Interviewer: What surface does the binder cover on our target, the RNA polymerase III subunit Rpc25 domain-containing protein from Babesia?

Designer: It covers the edge of the target's first strand and a neighbouring, largely hydrophobic patch. Every structure and binding outcome here is a computational prediction, not a measurement.

Interviewer: The target sequence is: MFHFYVVEDLISLEVGEYLSDARSHLSAKVSDKYVDKVIGGVGLVVLVDDILVQSEPKIMPNDACAMFTLRLRILVFAPGRDELLRGIVTSSDVTGISVSLGFFNDIKLIPLFMPPVSAFDADSSQWYTEVDGNRLYYKHQSEISFRVVDISYNELNDLSGDEHLPVMLIIGAPVETV

The starting minibinder, our first baseline, is: SIKVYLDDDEEDVIRYVELEKDKDGRLTIYLLTASGNMKIIEFDADGELEKVYAYEFDDDYEPEEQ

The two are predicted to dock like this:
């Protein structure tokens, strides 16, 4: 679900910034750059945990700045395929069930991966599955367990479809807890 | 260019994750690493990051039992 990653990056500070408190200003800049951002093929950055390595500054006299090479440890939400997760049903329609983890909301459980004998109840706008002749509803605002089937990335969604595609989308399959 | 790779330090492996949601809809995430470091990540009701705490677990937590 969560994993630490290392980022090696080049960050600049202006003269006033590195003369006063370089570490504090670098921490702020890397947080602004990475926190709550998706790194394509990796996952969602939740926080910058630490600056592991801070290089000596390289002064750029013509630009009145100092360049630093940094190694960062970042906390990433990066679930694997077949990983079991739990979330809250936020909405449902004929295309599937939308699920939220609170901090990440781009999760869709699609009909293709639902159990056999699953259907959409248009009157309640809820999906259900049948087990031993009983309808088990995936109710709004209730907890649902699901398996990660696929994760898609779309970092450059400037080419408009009629809807903005999520930068990171989890496709899942609902599962039964025993 | 930016270089991103999995942290391969075995002490940074996350061994425990707990998600807790209160009745106001606020989420708290508890992470424990193999090194005994705990992170507590608090989100507001809208899912925005609010606070982060870092603690080291003292594995000798029994002085009150002596």
């Amino acid at each position: 679900m969560f994993h630490f990653y290392v980022v090696e990056d080049l960050i600049s500070l202006e003269v006033g910034e590195y003369l006063s408190d370089a570490r504090s200003h670098l921490s702020a800049k890397v947080s602004d750059k990475y926190v709550d951002k998706v790194i394509g093929g990796v996952g969602l950055v939740v926080l910058v945990d630490d600056i592991l390595v801070q290089s000596e500054p390289k002064i750029m006299p013509n630009d009145a700045c100092a360049m630093f090479t940094l190694r960062l440890r970042i906390l990433v939400f990066a679930p694997g395929r077949d990983e079991l997760l739990r979330g809250i049903v936020t909405s449902s329609d004929v295309t599937g069930i939308s699920v939220s983890l609170g901090f990440f909301n781009d999760i869709k459980l699609i009909p293709l991966f639902m159990p056999p004998v699953s259907a959409f109840d248009a009157d309640s706008s809820q999906w259900y599955t049948e087990v031993d002749g009983n309808r088990l509803y995936y109710k709004h605002q209730s907890e649902i367990s699901f398996r990660v089937v696929d994760i898609s990335y779309n970092e450059l969604n400037d080419l408009s479809g009629d809807e903005h595609l999520p930068v990171m989308l989890i496709i899942g399959a609902p599962v039964e807890t025993v | 260019s930016i270089k991103v790779y999995l942290d391969d330090d075995e002490e940074d492996v996350i061994r425990y994750v707990e998600l807790e949601k209160d009745k106001d809809g606020r989420l708290t995430i508890y992470l424990l690493t193999a090194s005994g470091n705990m992170k507590i990540i608090e989100f507001d009701a809208d899912g925005e990051l609010e606070k982060v705490y870092a603690y080291e677990f003292d594995d000798d937590y029994e002085p009150e039992e002596q």

Let's call binder residues by position and keep names like E8 for the target. One design changes V to F at position 4, D to W at 7, I to L at 14 and V to Y at 52. What do the originals touch?

Designer: Position 4 rests against Y5, V7, I39 and V42, 7 pairs backbones with F4, 14 touches F2 and F4, and 52 meets L47. Predicted affinity falls sharply, with no reliable binding pose. The larger aromatic rings may crowd the interface.

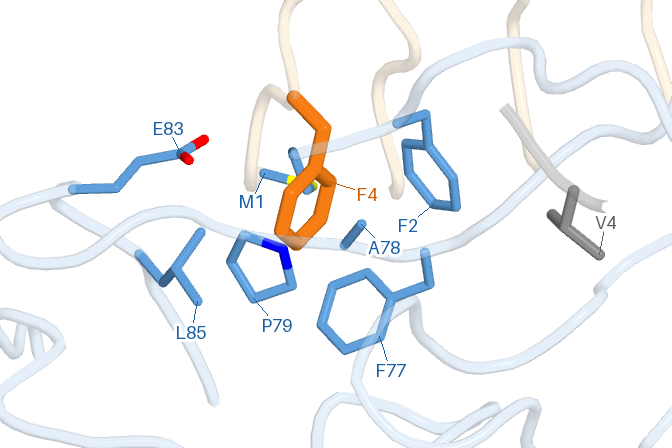
V to F at position 4 near target F2, F77 and P79, with old side chains gray, new ones orange and target residues blue. Only one of the repeated predictions is pictured each time, with dashes for its possible hydrogen bonds; the description keeps to bonds found in a majority of the models.

Interviewer: What about Y to R at position 5 with D to N at 8?

Designer: The tyrosine pairs backbones with V6 and hydrogen-bonds to E8, lying against both; position 8 has no stable partner. Predicted affinity falls steeply, and placement becomes uncertain. Arginine may cover this strand less well than a flat ring.

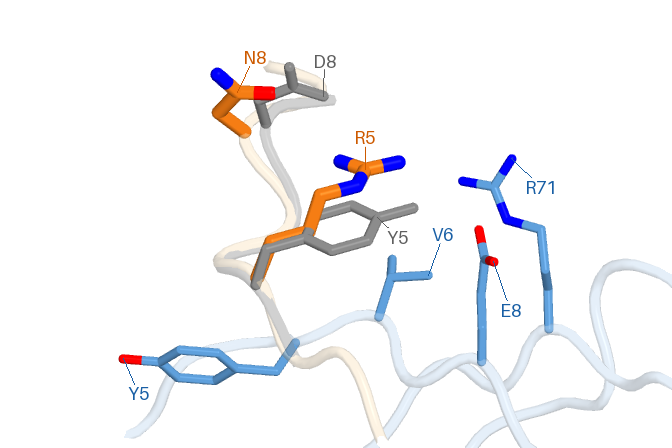
Y to R at position 5 and D to N at 8, with target V6, E8 and R71.

Interviewer: And K to A at position 3 with G to E at 47?

Designer: The lysine lies along E8 and pairs with its backbone, while the loop glycine grazes G102 and F103. There is a large fall in predicted affinity, without a dependable pose. Alanine offers E8 little surface, and the loop may need glycine's flexibility.

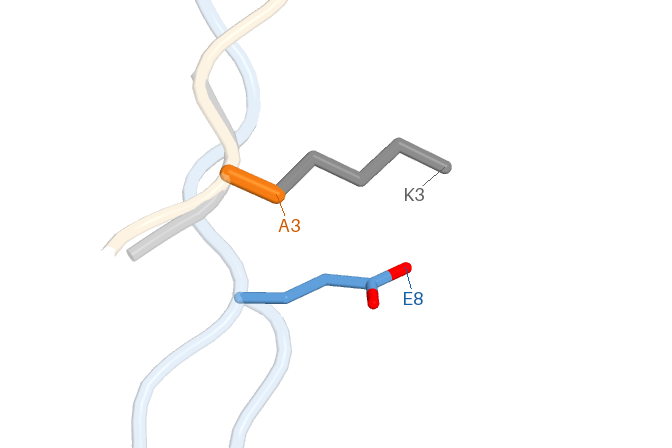
K to A at position 3, beside target E8.

Interviewer: Take K to F at position 3, V to E at 4, V to T at 17 and K to L at 39.

Designer: Originally, 3 meets E8, 4 the patch around V7, 17 touches F2, and 39 salt-bridges D49. Predicted affinity falls far. The phenylalanine contacts V7 and I39 instead, the glutamate finds no stable partner, and the salt bridge disappears. Position 5 also loses its backbone bond to V6, suggesting disrupted strand pairing.

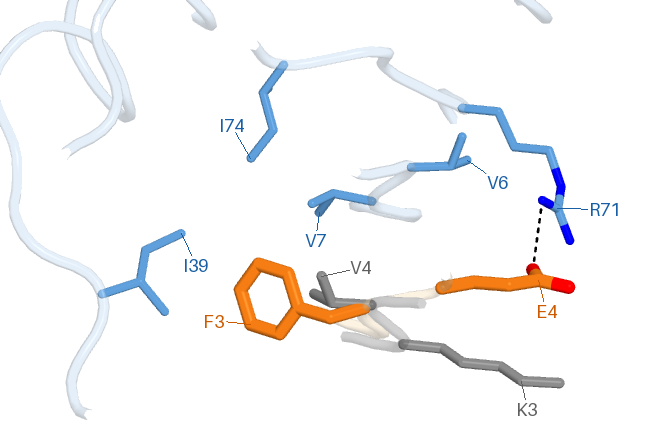
V to E at position 4 and K to F at 3, with target V7 and I39.

Interviewer: Suppose K to F at position 3 comes with Y to R at 5?

Designer: Both originals pair with the target strand, at E8 and V6 respectively. Again predicted affinity falls sharply. The phenylalanine goes to V7 and I39, while the arginine only brushes Y5 and V6. The new hydrophobic contacts apparently cannot replace the lost backbone bonds.

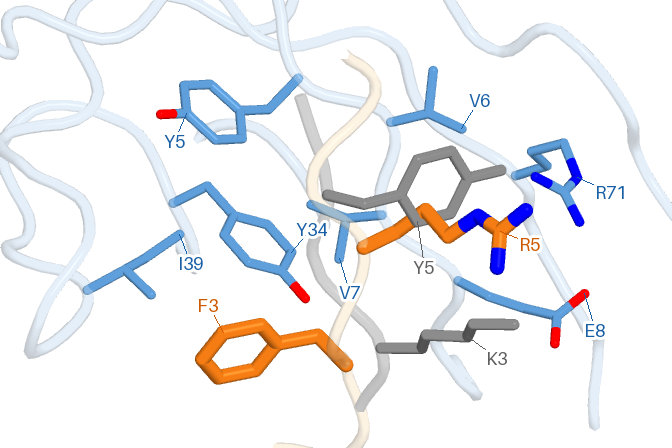
Y to R at position 5 and K to F at 3, with target V6, V7, E8 and I39.

Interviewer: How about I to L at position 29 and I to V at 41?

Designer: The first touches F2 and F103, the second L47. Predicted affinity holds about steady. Leucine keeps F2, valine keeps L47, and position 19 picks up F103, so similar hydrophobic coverage probably suffices. The baseline stays.

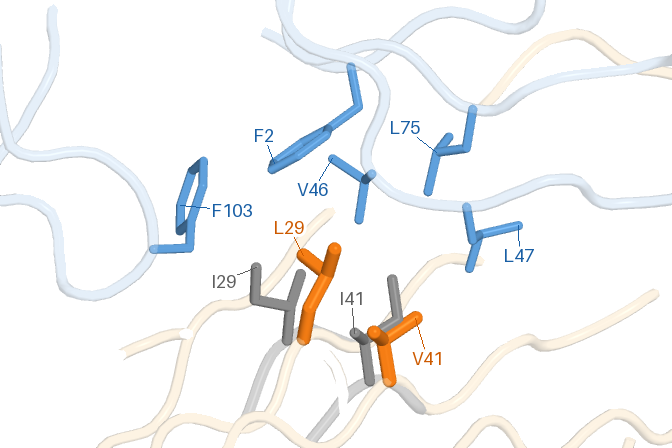
I to L at position 29 and I to V at 41, with target F2, L47 and F103.

Interviewer: And I to M at position 41 with V to A at 52?

Designer: Both originals sit against L47. Predicted affinity falls heavily, and no convincing pose emerges. Branched side chains may fit there better than flexible methionine or small alanine, and they also favor strands.

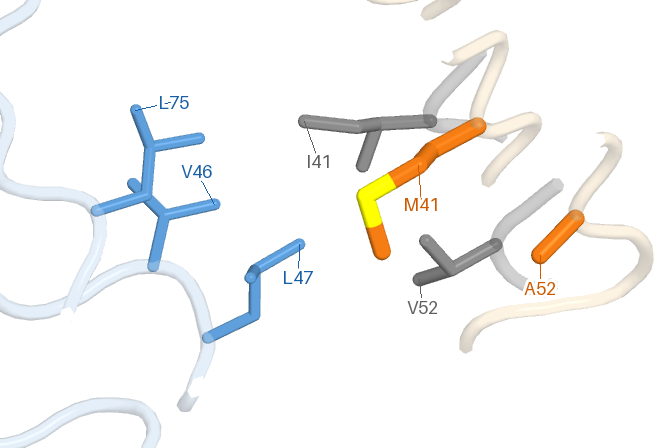
I to M at position 41 and V to A at 52, near target V46 and L47.

Interviewer: Consider I to N at position 2, K to M at 3, Y to W at 5 and K to L at 21.

Designer: Position 2 touches D9, 3 and 5 pair with E8 and V6, and 21 skims I88. The fall in predicted affinity is large, and the pose is unresolved. The pairing strand may be disturbed, but no substitution can be singled out.

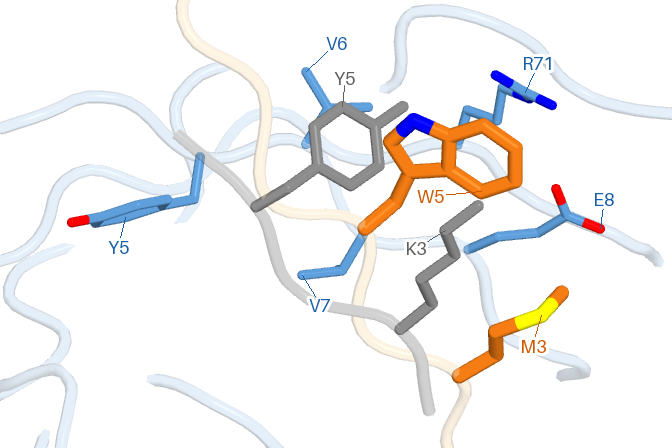
Y to W at position 5 and K to M at 3, with target V6, V7 and E8.

Interviewer: What happens with T to S at position 33 and F to W at 43?

Designer: The threonine grazes F4, and the phenylalanine rests on F103. Predicted affinity falls steeply. Tryptophan keeps F103 and adds V46, while serine has no stable contact and position 39 stops packing against D49. These small shifts don't explain so large a fall.

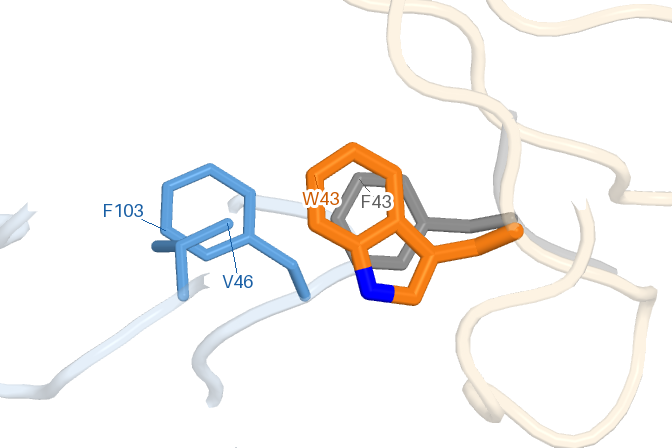
F to W at position 43, with target V46 and F103.

Interviewer: What about S to P at position 1 and K to R at 3?

Designer: The serine brushes E8, and the lysine pairs with its backbone. Predicted affinity rises, making this the baseline. Arginine keeps the pairing and adds a salt bridge to E8, position 2 gains a backbone bond there, and proline lightly touches residues including D9 and Y34. Arginine's broad charged tip and proline's rigidity may both steady this end of the strand.

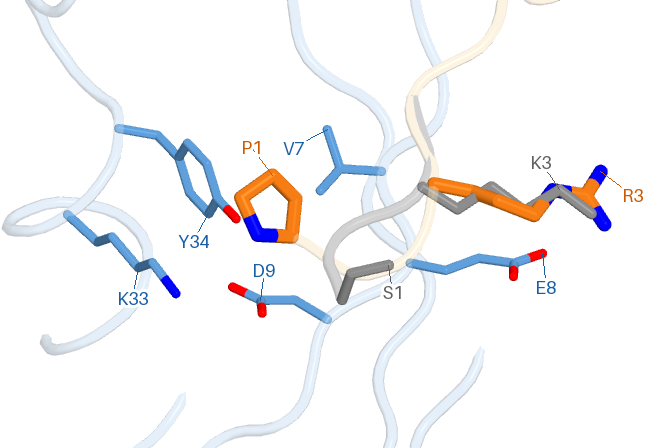
K to R at position 3 and S to P at 1, with target E8, D9 and Y34.

Interviewer: Now take D to Y at position 12, I to V at 14, L to I at 19 and K to I at 21.

Designer: In the baseline, 12 salt-bridges R73, 14 touches F2, H3 and F4, 19 touches M1, and 21 has no stable partner. Predicted affinity rises, and all four substitutions carry forward. Tyrosine lies against F4 and R73 and hydrogen-bonds to R73, whose salt bridge passes to position 7. Valine retains only F4, but 19 adds F2 and F103, and 21 reaches G102. Wider hydrophobic coverage plausibly helps, though the credit can't be divided.

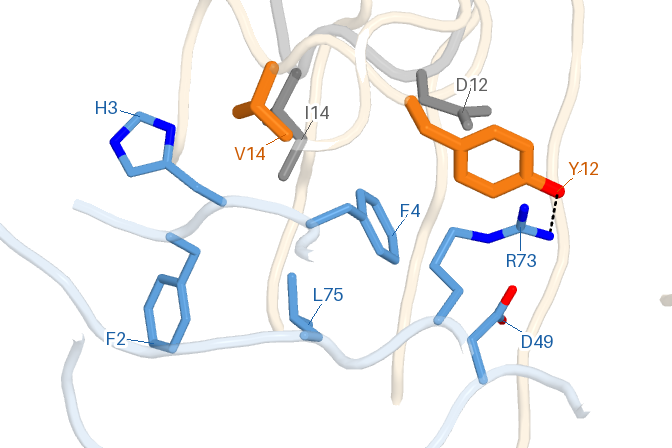
I to V at position 14 and D to Y at 12, with target F2, F4 and R73.

Interviewer: And V to E at position 4 with E to V at 64?

Designer: The valine nestles against Y5, V7 and V42; position 64 has no lasting target contact. Predicted affinity falls sharply, leaving no trustworthy pose. The likelier cause is burying a charge among hydrophobic side chains.

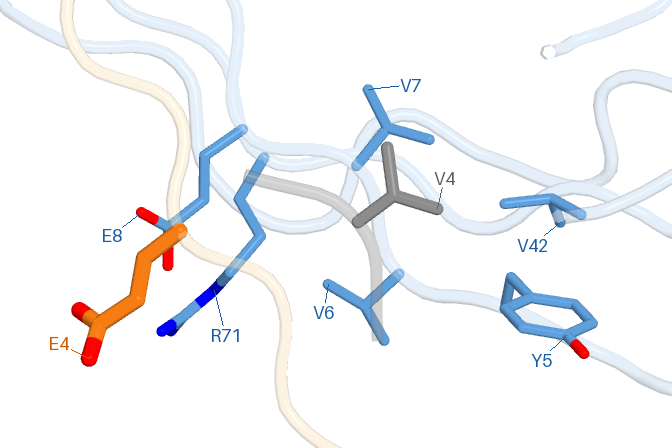
V to E at position 4, near target Y5, V7 and V42.

Interviewer: How about R to Q at position 3, L to N at 6, L to R at 27 and L to F at 31?

Designer: The arginine bridges to E8; the leucines touch H3 and Y5, then F103, then F4 and L75. Predicted affinity falls far, with placement uncertain. Losing a charge pair while putting polar groups against aromatic rings could account for it.

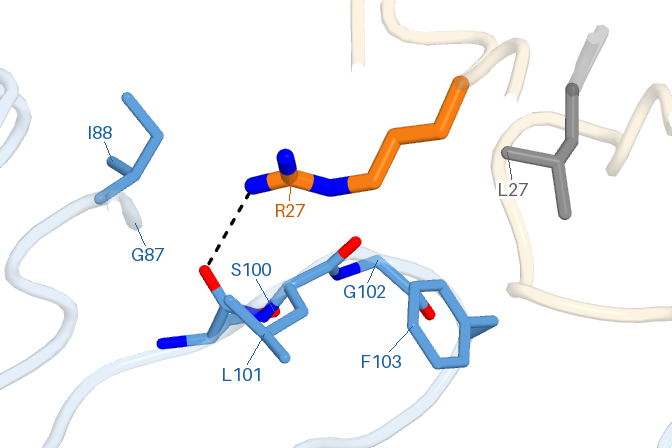
L to R at position 27, near target L101, G102 and F103.

Interviewer: What about Y to R at position 5 with E to R at 62?

Designer: The tyrosine pairs with V6 and rests on V6 and E8; position 62 has no regular partner. A large fall in predicted affinity follows, without a credible pose. Arginine at 5 has now accompanied a steep fall with different companions, which implicates it.

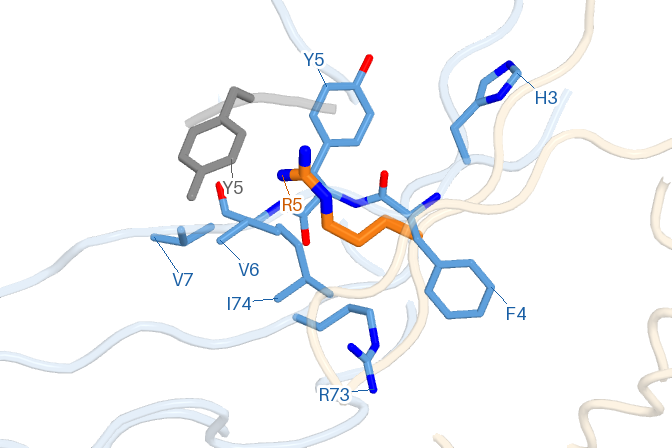
Y to R at position 5, near target Y5, V6 and V7.

Interviewer: Consider P to K at position 1, V to S at 4, L to I at 6 and V to N at 17.

Designer: Position 1 skims the strand's end, 4 meets Y5, V7 and V42, 6 touches H3 and Y5, and 17 covers M1 and F2. Predicted affinity falls heavily. Asparagine hydrogen-bonds to M1's backbone, but serine now meets E8, isoleucine reaches V7, and position 2 loses its backbone bond. The strand seems to slip.

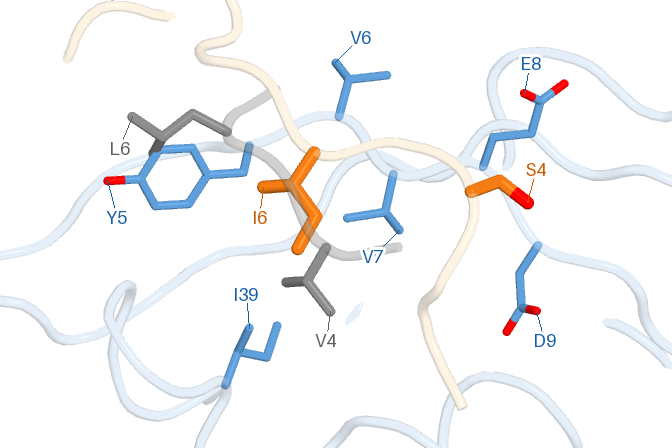
L to I at position 6 and V to S at 4, with target Y5, V7 and E8.

Interviewer: And I to K at position 2, R to M at 3, Y to L at 12 and L to Y at 31?

Designer: Position 2 lies against E8, D9 and L10, 3 bridges to E8, 12 meets F4 and R73, and 31 touches F4 and L75. Predicted affinity falls, though not drastically. Positions 2 and 3 keep only their backbone bonds, and 12 loses F4 and its hydrogen bond. The new tyrosine bonds to D49, apparently too little to compensate.

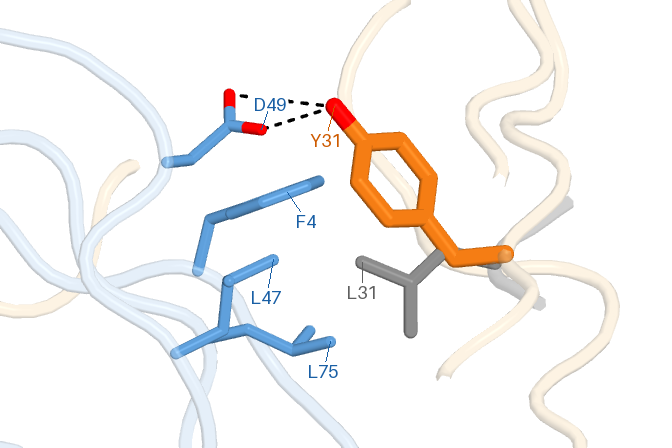
L to Y at position 31, with target F4, L47, D49 and L75.

Interviewer: What about R to F at position 3 and V to E at 4?

Designer: The arginine holds E8, and the valine sits against Y5, V7 and V42. Predicted affinity falls sharply. Phenylalanine moves to V7, glutamate merely grazes E8, and positions 5 and 7 lose their backbone bonds. Swapping the charged and hydrophobic positions probably upsets the strand's alignment.

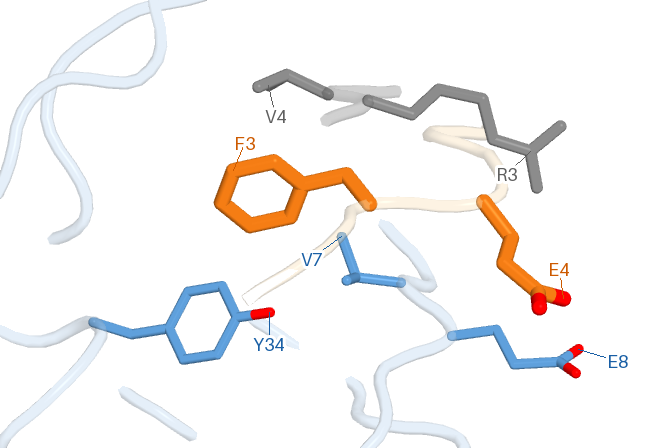
V to E at position 4 and R to F at 3, with target V7, E8 and Y34.

Interviewer: Which design comes out best overall?

Designer: The baseline with P at position 1, R at 3, Y at 12, V at 14, and I at 19 and 21. Its predicted affinity exceeds the start's, and its interface is confidently modelled: PIRVYLDDDEEYVVRYVEIEIDKDGRLTIYLLTASGNMKIIEFDADGELEKVYAYEFDDDYEPEEQ

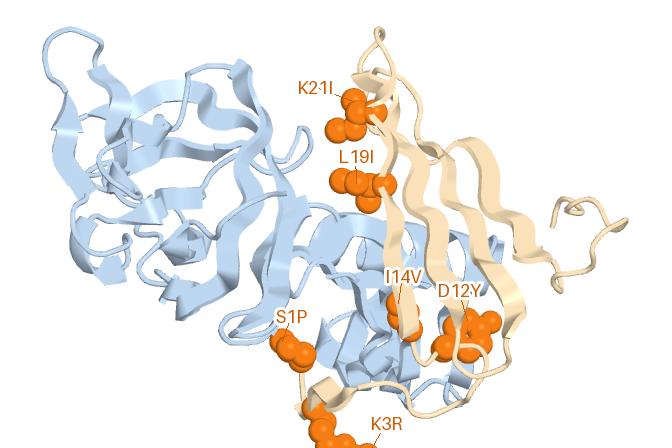
The final complex, target pale blue and binder pale orange, with side chains that differ from the start as orange spheres.

Interviewer: So what does this target want?

Designer: The predictions favor a strand paired with F4, V6 and E8 through binder positions 2, 3, 5 and 7. They favor arginine at 3 for E8, valine at 4 for the patch around V7, and tyrosine at 5 across V6 and E8. R73 suits aspartate at 7 and tyrosine at 12. Aliphatic side chains at 14, 17, 19, 27, 29, 31 and 41 cover M1, F2, F4, L47, L75 and F103.

Although the substitutions always came in groups, the predictions argue against polar or bulky residues at 4, uncharged ones at 3, arginine at 5, and any new contact that costs the backbone pairing.